The binder covers a mostly helical surface of a phage tail assembly chaperone from Pyramidobacter. Leucine, methionine, valine and aromatic side chains form a hydrophobic patch there, with several acidic residues alongside and a loop contributing an additional tyrosine. The binder is a nanobody (VHH) that reaches this surface with all three CDRs and a little of its framework. Every structure and binding outcome here is a computational prediction, and none comes from an experiment.

Target sequence: MADEGTDVKALRDKPVLYPELEYVWNAFATLSGCRQFSIVGAGAIPVSEVLAYCDLMKIGDVEERSDILYLIQAMDNVFLSEINKTKSKTKAK

Starting nanobody: QVQLQESGGGLVQPGGSLRLSCAASGSTRNAIGDGWYRQPPGKQREWVATILGLRRTNYADSVKGRFAISRDNAKNTVYLQMNDLKPEDTAVYYCNAQGLDSESWGQGTQVTVSS

The predicted pose of the binder on its target:
Amino acid sequence: MADEGTDVKALRDKPVLYPELEYVWNAFATLSGCRQFSIVGAGAIPVSEVLAYCDLMKIGDVEERSDILYLIQAMDNVFLSEINKTKSKTKAK
Amino acid sequence: QVQLQESGGGLVQPGGSLRLSCAASGSTRNAIGDGWYRQPPGKQREWVATILGLRRTNYADSVKGRFAISRDNAKNTVYLQMNDLKPEDTAVYYCNAQGLDSESWGQGTQVTVSS
């Protein structure tokens, strides 16, 4: 049975610690489908995709858009750290 | 892990102001919610303020209107601006970084409000 560790478990269980951030969690889940994957690992969610998502959801306030980007990148950093951690131990060229 | 270092504490007269800083180093902060807590002499640690993301702030009733928490993402630092300080604000102030997969605390900085 695979041992995924604490970081992977935290992402798997989708935290609901802050209900006021639920719309950001939903955006992160949607945008995760837009990232590029390669043989060497998962890529970051592009900033351009976050901006497009904000346009689609009619979020136009610059300060709110900046806040969403910050939160998405914080979530994405955790995701990328866990997904790519195992692959960085594998010799990839 | 994120390492947190508070600074900016000291001795101040009632009605004065201080700005506490909480600088993060080591790994990426990845904090969703950052906060300030304080432990008055002989009392339990108590919550003071929280910032979610860049600008969603909440405060304990005892400091509302006098304290302001903020974040400078470029400097990886969270601040607590404390105005109109009162003797009951005397405490060791701790910063906290709450990420998705971790929680980090600083070592604390002393704030003393006395005549």

Residues are numbered sequentially along each chain, not by an antibody scheme. Each trial mutates the running best and is compared with it.

## Trial 1: I32→L

In the binder's CDR1, I32 rests against target Y18 and L71. Following I32→L, the binder is predicted to bind more strongly, and this becomes the running best. L32 touches target L71 and M75, while binder N30 gains packing against target N77. Leucine branches farther from the backbone, which may suit this hydrophobic stretch of helix.

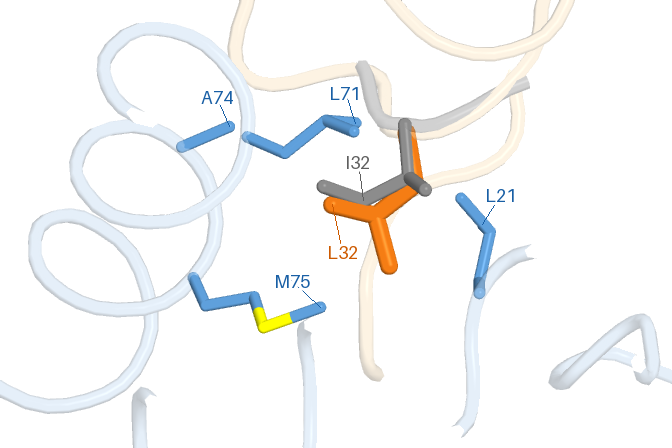
I32→L near target L21, L71, A74 and M75, the old binder laid onto the new pose, with the old side chain gray, the new one orange and target residues blue. Each close-up shows one of several predicted models, with close polar atoms joined by dashes; the discussion ignores those that don't recur across predictions.

## Trial 2: G53→E/R55→T/L100→W/D101→I

Binder G53 grazes target D67, Y70 and L71, and binder R55 forms a salt bridge with target D61. In CDR3, L100 lies against target W25, M75 and V78, and D101 sits near target E82. Per the model, these mutations probably impair recognition severely. No reliable pose emerges, so the cause is uncertain, though adding an acid and removing a base beside acidic target residues is a plausible cost.

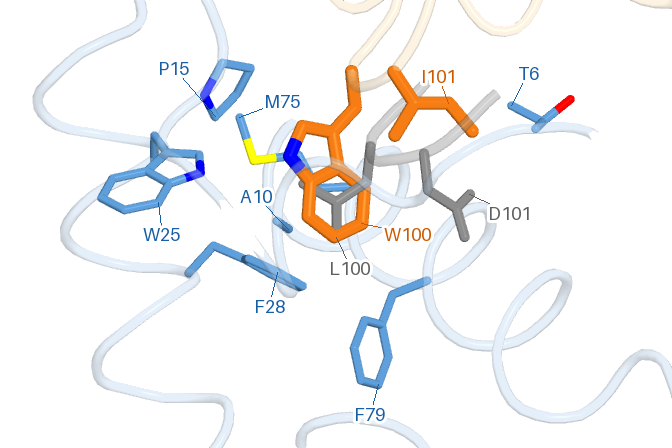
L100→W/D101→I with target residues including P15, W25, F28 and M75.

## Trial 3: D101→N

Binder D101 holds a negative charge close to that of target E82. With D101→N, the prediction is essentially no change from the running best, which stays. N101 only brushes target V78 and E82, and binder R55 loses its salt bridge to target D61. Either the repulsion matters little or that loss offsets its relief.

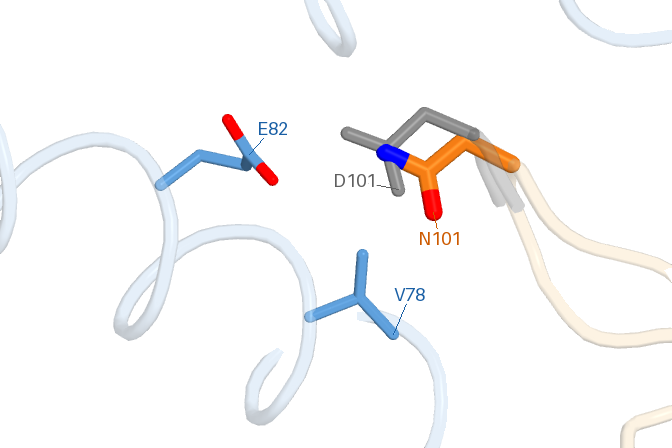
D101→N beside target V78 and E82.

## Trial 4: L32→S/G53→L/L54→I/R56→N

Binder L32 touches target L71 and M75, while binder G53 and L54 lie along target D67 and Y70. Binder R56 hydrogen-bonds to target Y23 and pairs with D67. As for this combination, the binder ends up binding far worse in the model and cannot be placed with confidence. Lost hydrophobic contact and crowding in CDR2 are both possible, but the effects cannot be separated.

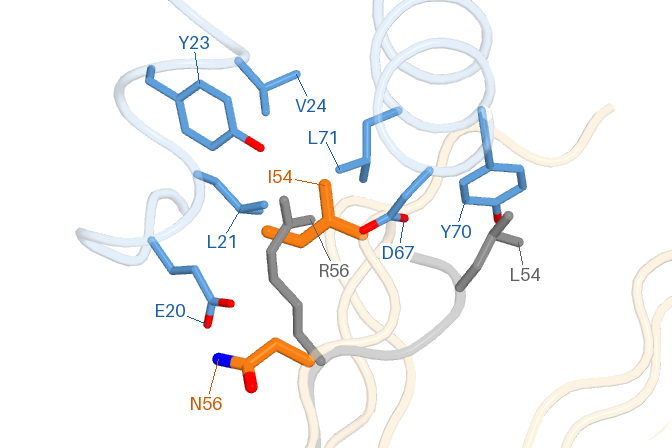
L54→I/R56→N laid onto the earlier pose, near target Y23, D67 and Y70.

## Trial 5: L32→Y/T50→A/L54→G/R55→L

Binder L32 meets target L71 and M75. In CDR2, T50 touches target Y18, L54 covers target S66, D67 and Y70, and R55 pairs with target D61. Following these mutations, the binder is expected to bind much more weakly. There is no dependable pose to inspect, but stripping side chains from CDR2 while enlarging position 32 could spoil the fit.

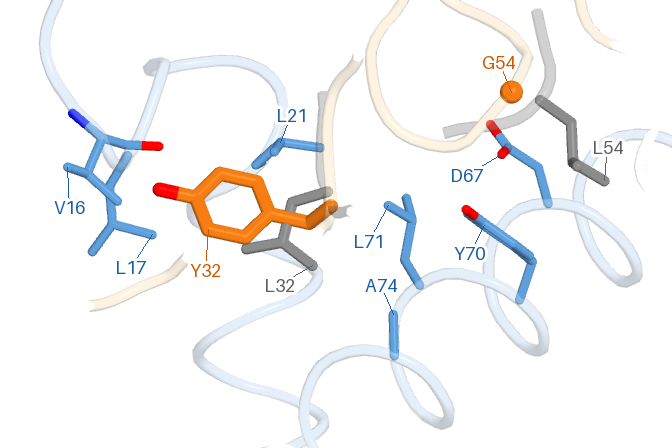
L32→Y/L54→G laid onto the earlier pose, near target L21, D67, Y70 and L71.

## Trial 6: G53→T/L54→M/Q98→Y/L100→F

Binder G53 and L54 face target D67 and Y70. In CDR3, Q98 has no consistent partner, and L100 contacts target W25, M75 and V78. Per the model, this set probably does heavy damage to recognition. The complex has no trustworthy pose, and added bulk in two loops at once is only a tentative explanation.

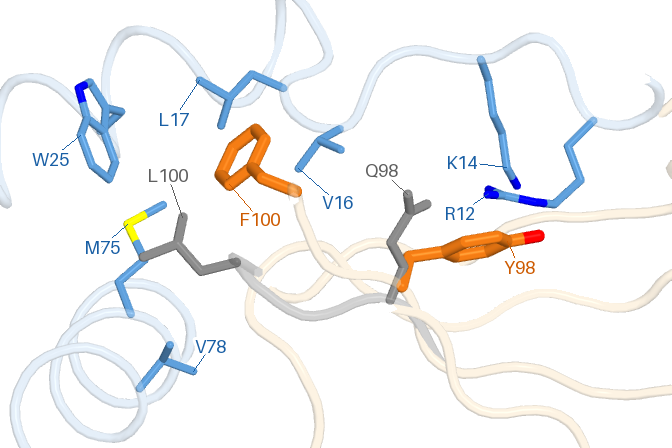
Q98→Y/L100→F laid onto the earlier pose, near target L17, W25, M75 and V78.

## Trial 7: A31→I/L52→I/R56→K/D101→N

Binder A31 makes a backbone hydrogen bond to target Y70, and binder L52 touches target Y18 and L21. Binder R56 engages target Y23 and D67, while binder D101 neighbors target E82. Together the mutations are a predicted improvement on the running best, and all are carried forward.

I31 keeps the backbone bond, I52 adds target E20 to its contacts, and K56 holds target Y23 but gives up the salt bridge. N101 removes the like-charge pairing. Elsewhere in CDR1, R29 gains a backbone bond to target N77, N30 moves from target N77 to V78, and L32 reaches target L21. D101→N made little difference alone, so the gain probably involves the other mutations, though none can be singled out.

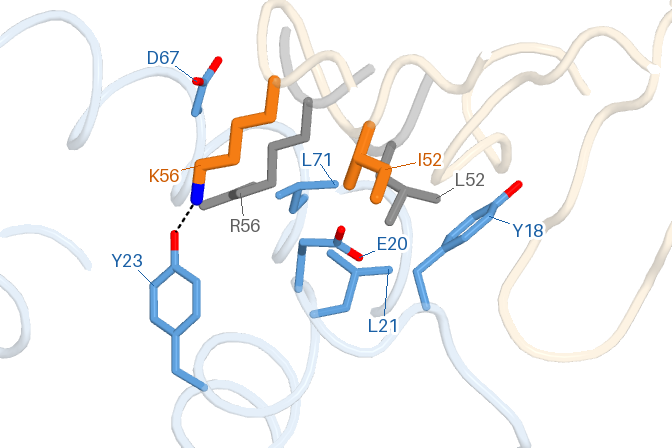
L52→I/R56→K with target Y18, E20, L21, Y23, D67 and L71.

## Trial 8: L32→I

Binder L32 now contacts target L21, L71, A74 and M75. As for L32→I, the binder ends up binding about as well as before in the model, and leucine stays. I32 loses target M75, but binder R55 gains a salt bridge to target E63 and binder N101 settles against target V78. Leucine's earlier advantage apparently depends on the surrounding residues.

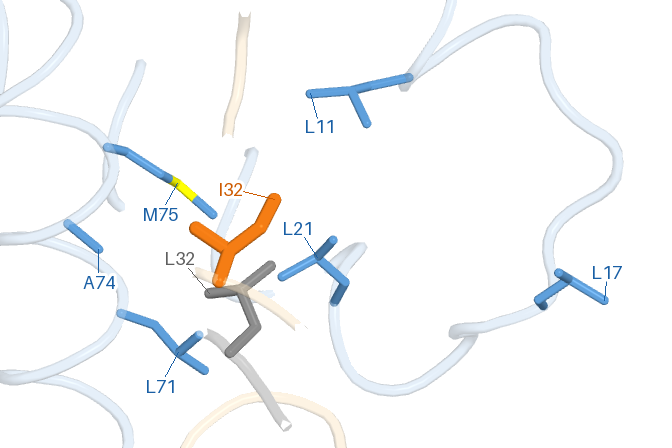
L32→I with target residues including L21, L71, A74 and M75.

## Trial 9: I31→V

Binder I31 hydrogen-bonds through its backbone to target Y70. Following I31→V, predicted binding is weaker. Valine, one carbon smaller, keeps the same bond, so the contacts do not explain the loss.

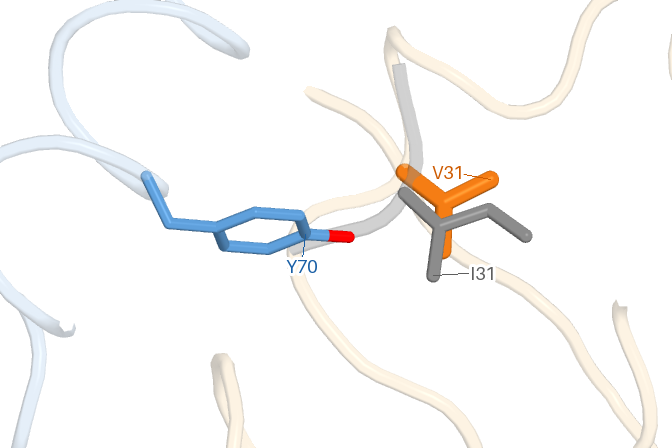
I31→V beside target Y70.

## Trial 10: R29→A/N30→M/I52→F/N58→Q

In CDR1, R29 hydrogen-bonds to target Q73 and N77, and N30 touches target V78. In CDR2, I52 lies against target Y18, E20 and L21, and N58 hydrogen-bonds to target E20. Per the model, these mutations probably impair recognition greatly.

A29 keeps the backbone bond to target N77 but loses Q73, and F52 loses target L21. M30 adds packing against target N77, and Q58 still bonds to target E20. Either lost contact could contribute, but neither is tested alone.

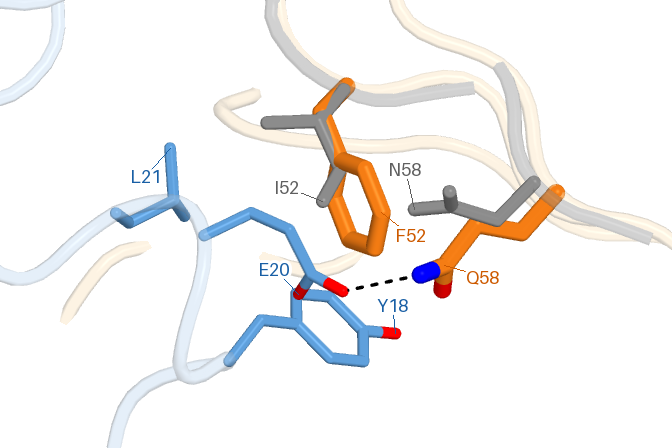
I52→F/N58→Q with target Y18, E20 and L21.

## Trial 11: L100→F

Binder L100 nestles among target P15, W25, M75 and V78. L100→F is a computed regression from the running best. The ring keeps those partners and adds target F28, yet binder K56 loses its hydrogen bond to target Y23. Accommodating a larger group in CDR3 may disturb the fit elsewhere.

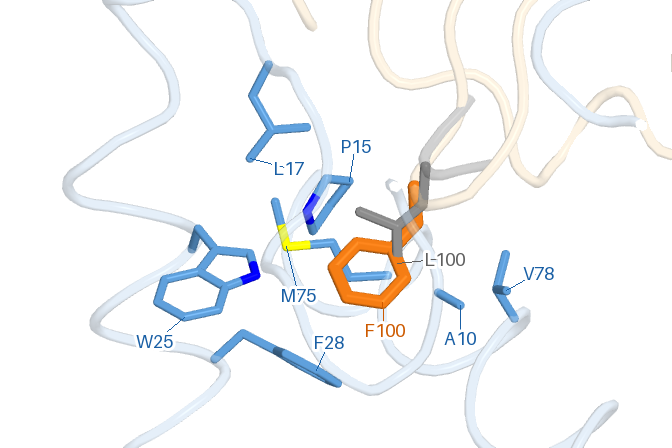
L100→F with target residues including P15, W25, F28, M75 and V78.

## Trial 12: G33→A

In CDR1, G33 makes only glancing contact with target Y18. As for G33→A, the binder ends up binding better in the model, and the mutation joins the running best. The new methyl group rests on target Y18, and binder Q98 gains a hydrogen bond to the same tyrosine. Alanine probably fills a small gap and may also steady the loop.

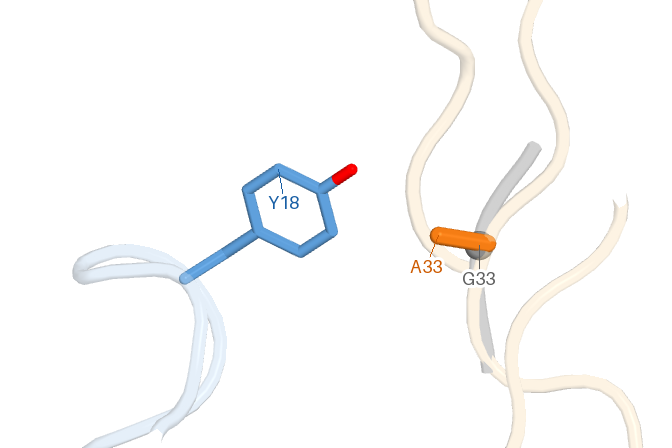
G33→A beside target Y18.

## Trial 13: L32→I/A33→S/D34→M/N101→D

Binder L32 touches target L21, L71, A74 and M75, and binder A33 touches target Y18. Binder D34 has no lasting contact, and N101 skims target V78 and E82. Following these mutations, the binder is predicted to bind more weakly.

I32 retains only target L21, and neither S33 nor M34 holds a contact. D101 meets target V78 but puts negative charge back beside E82. Thinner hydrophobic packing by CDR1 is a likely contributor.

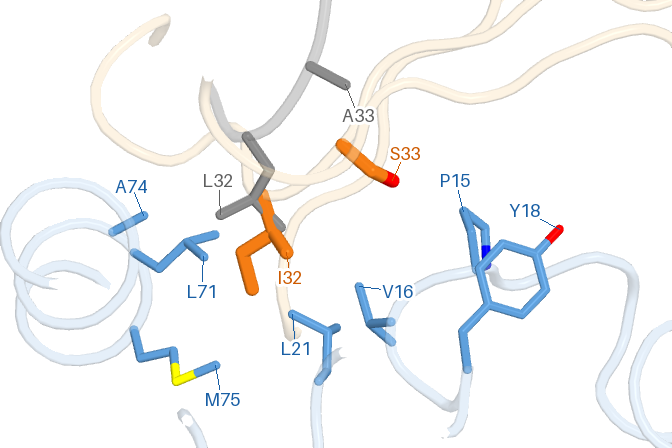
L32→I/A33→S with target residues including Y18, L21, L71 and M75.

## Trial 14: L32→F

Binder L32 occupies the patch formed by target L21, L71, A74 and M75. Per the model, L32→F probably impairs recognition sharply. The pose shifts, leaving F32 against target Y18 and L21, and binder Q98 loses both its bond and its packing with target Y18. The ring seems too large or rigid for the space leucine fills.

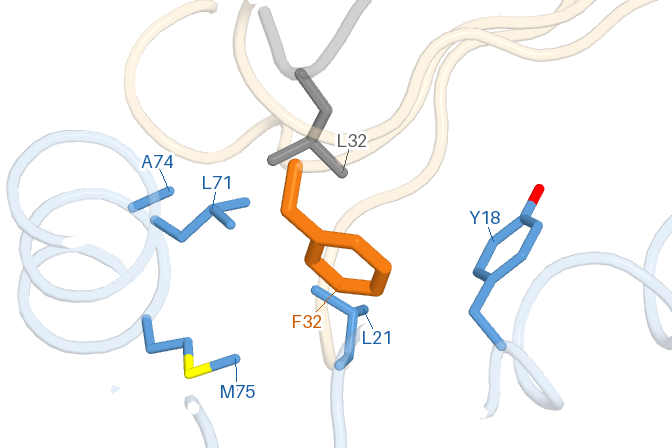
L32→F with target Y18, L21, L71, A74 and M75.

## Trial 15: G53→H

In CDR2, G53 lies just within reach of target D67, Y70 and L71. G53→H is a predicted step back from the running best. Histidine presses against all three, and new contacts appear, including a salt bridge from binder R55 to target D67. However, binder L54 loses its backbone bond to target D67 and its contact with Y70, and binder R29 loses its backbone bond to target N77. A side chain here may wedge the loops away from the helix.

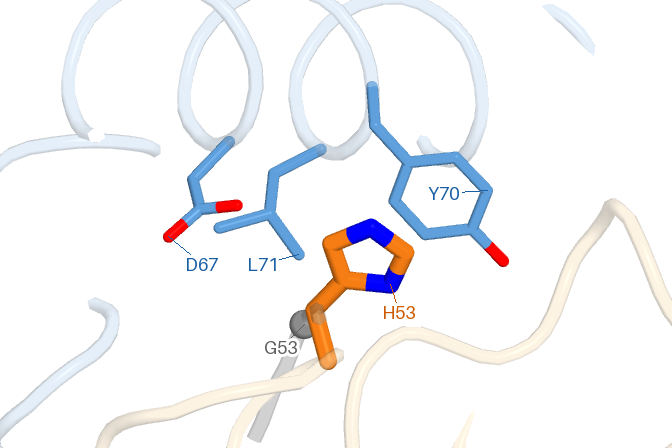
G53→H with target D67, Y70 and L71.

## Trial 16: L54→E

Binder L54 lies across target D67 and Y70, with a backbone hydrogen bond to D67. As for L54→E, modelled binding ends up far worse. The backbone bond and the contact with target Y70 survive, but the new carboxylate sits close to that of target D67. Charge repulsion is the likeliest cause.

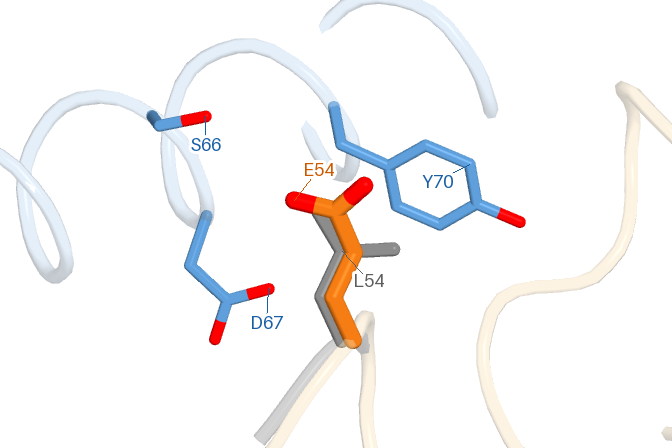
L54→E with target S66, D67 and Y70.

## Trial 17: N58→R

Binder N58 hydrogen-bonds to target E20. Following N58→R, the binder is expected to bind about as strongly as before, so asparagine stays. Arginine forms a salt bridge with target E20, and binder R55 gains contact with target D67. The cost of desolvating and ordering a long side chain may cancel the attraction.

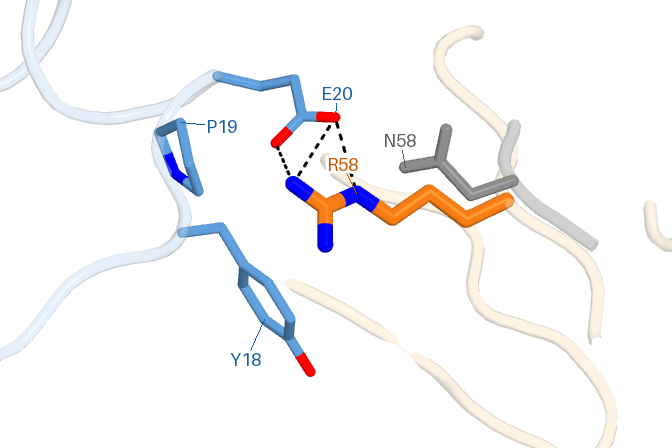
N58→R with target Y18, P19 and E20.

## Trial 18: I31→R/L32→Y/L54→S/L100→T

In CDR1, I31 bonds to target Y70 and L32 fills the patch around target L71. Binder L54 covers target D67 and Y70, and binder L100 meets target W25, M75 and V78. This set is a large computed regression from the running best. No convincing pose is found, perhaps because three packing leucines become more polar at once.

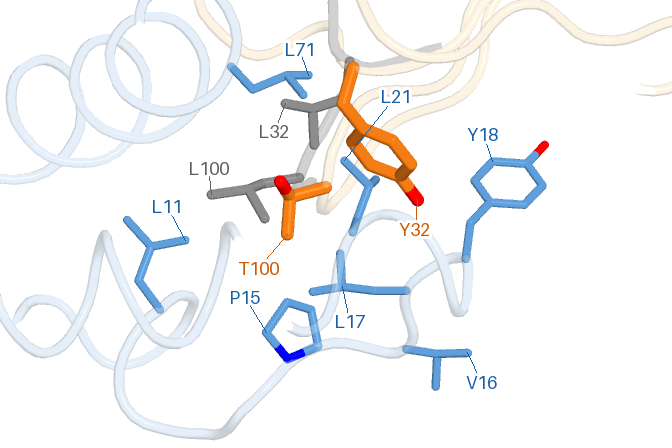
L32→Y/L100→T laid onto the earlier pose, near target P15, Y18, L21 and L71.

## Trial 19: I31→W

Binder I31 contacts target Y70 through a backbone hydrogen bond. I31→W is predicted to fall far below the running best. The bond persists, so the contacts leave the drop unexplained, although the bulky indole may be hard for CDR1 to accommodate.

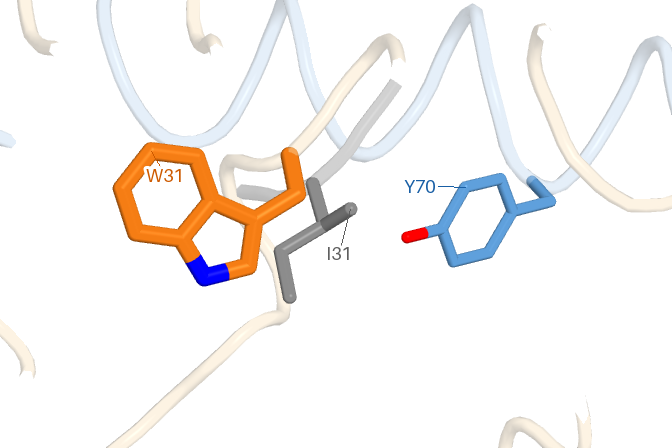
I31→W beside target Y70.

## The final design and what the target favors

The best design comes from trial 12 and carries A31→I/I32→L/G33→A/L52→I/R56→K/D101→N. It is predicted to bind far better than the starting nanobody, with moderate confidence in the modelled interface.

Final sequence: QVQLQESGGGLVQPGGSLRLSCAASGSTRNILADGWYRQPPGKQREWVATIIGLRKTNYADSVKGRFAISRDNAKNTVYLQMNDLKPEDTAVYYCNAQGLNSESWGQGTQVTVSS

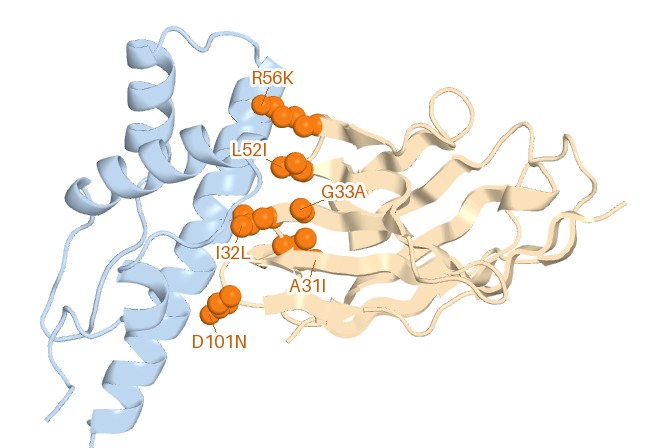
The whole final complex, with the target pale blue, the binder pale orange and side chains that differ from the start as orange spheres.

The predictions favor aliphatic side chains of modest size on the hydrophobic patch. Binder L32 covers target L21, L71, A74 and M75, with isoleucine a match in one setting, and binder L100 covers target W25, M75 and V78. Binder A33, T50, I52 and Q98 gather around target Y18, where adding just a methyl group at position 33 helps. At binder position 31, isoleucine is preferred to valine or tryptophan for reasons the contacts do not reveal.

Along the helix, the favored design keeps backbone hydrogen bonds from binder R29, I31 and L54 to target N77, Y70 and D67, respectively, with glycine at binder position 53 apparently leaving room for a close approach. Polar side chains complete the interface: binder R55, K56, N58 and framework R71 hydrogen-bond to target E63, Y23, E20 and Y70, in that order. Neither a salt bridge from binder position 58 nor removal of the charge at 101 brings a predicted gain alone.

The predictions argue against aromatic rings at binder positions 31, 32, 53 and 100, against an acid at 54, and against replacing several packing leucines together. An added contact seems worthwhile only when the existing packing and hydrogen bonds stay largely in place.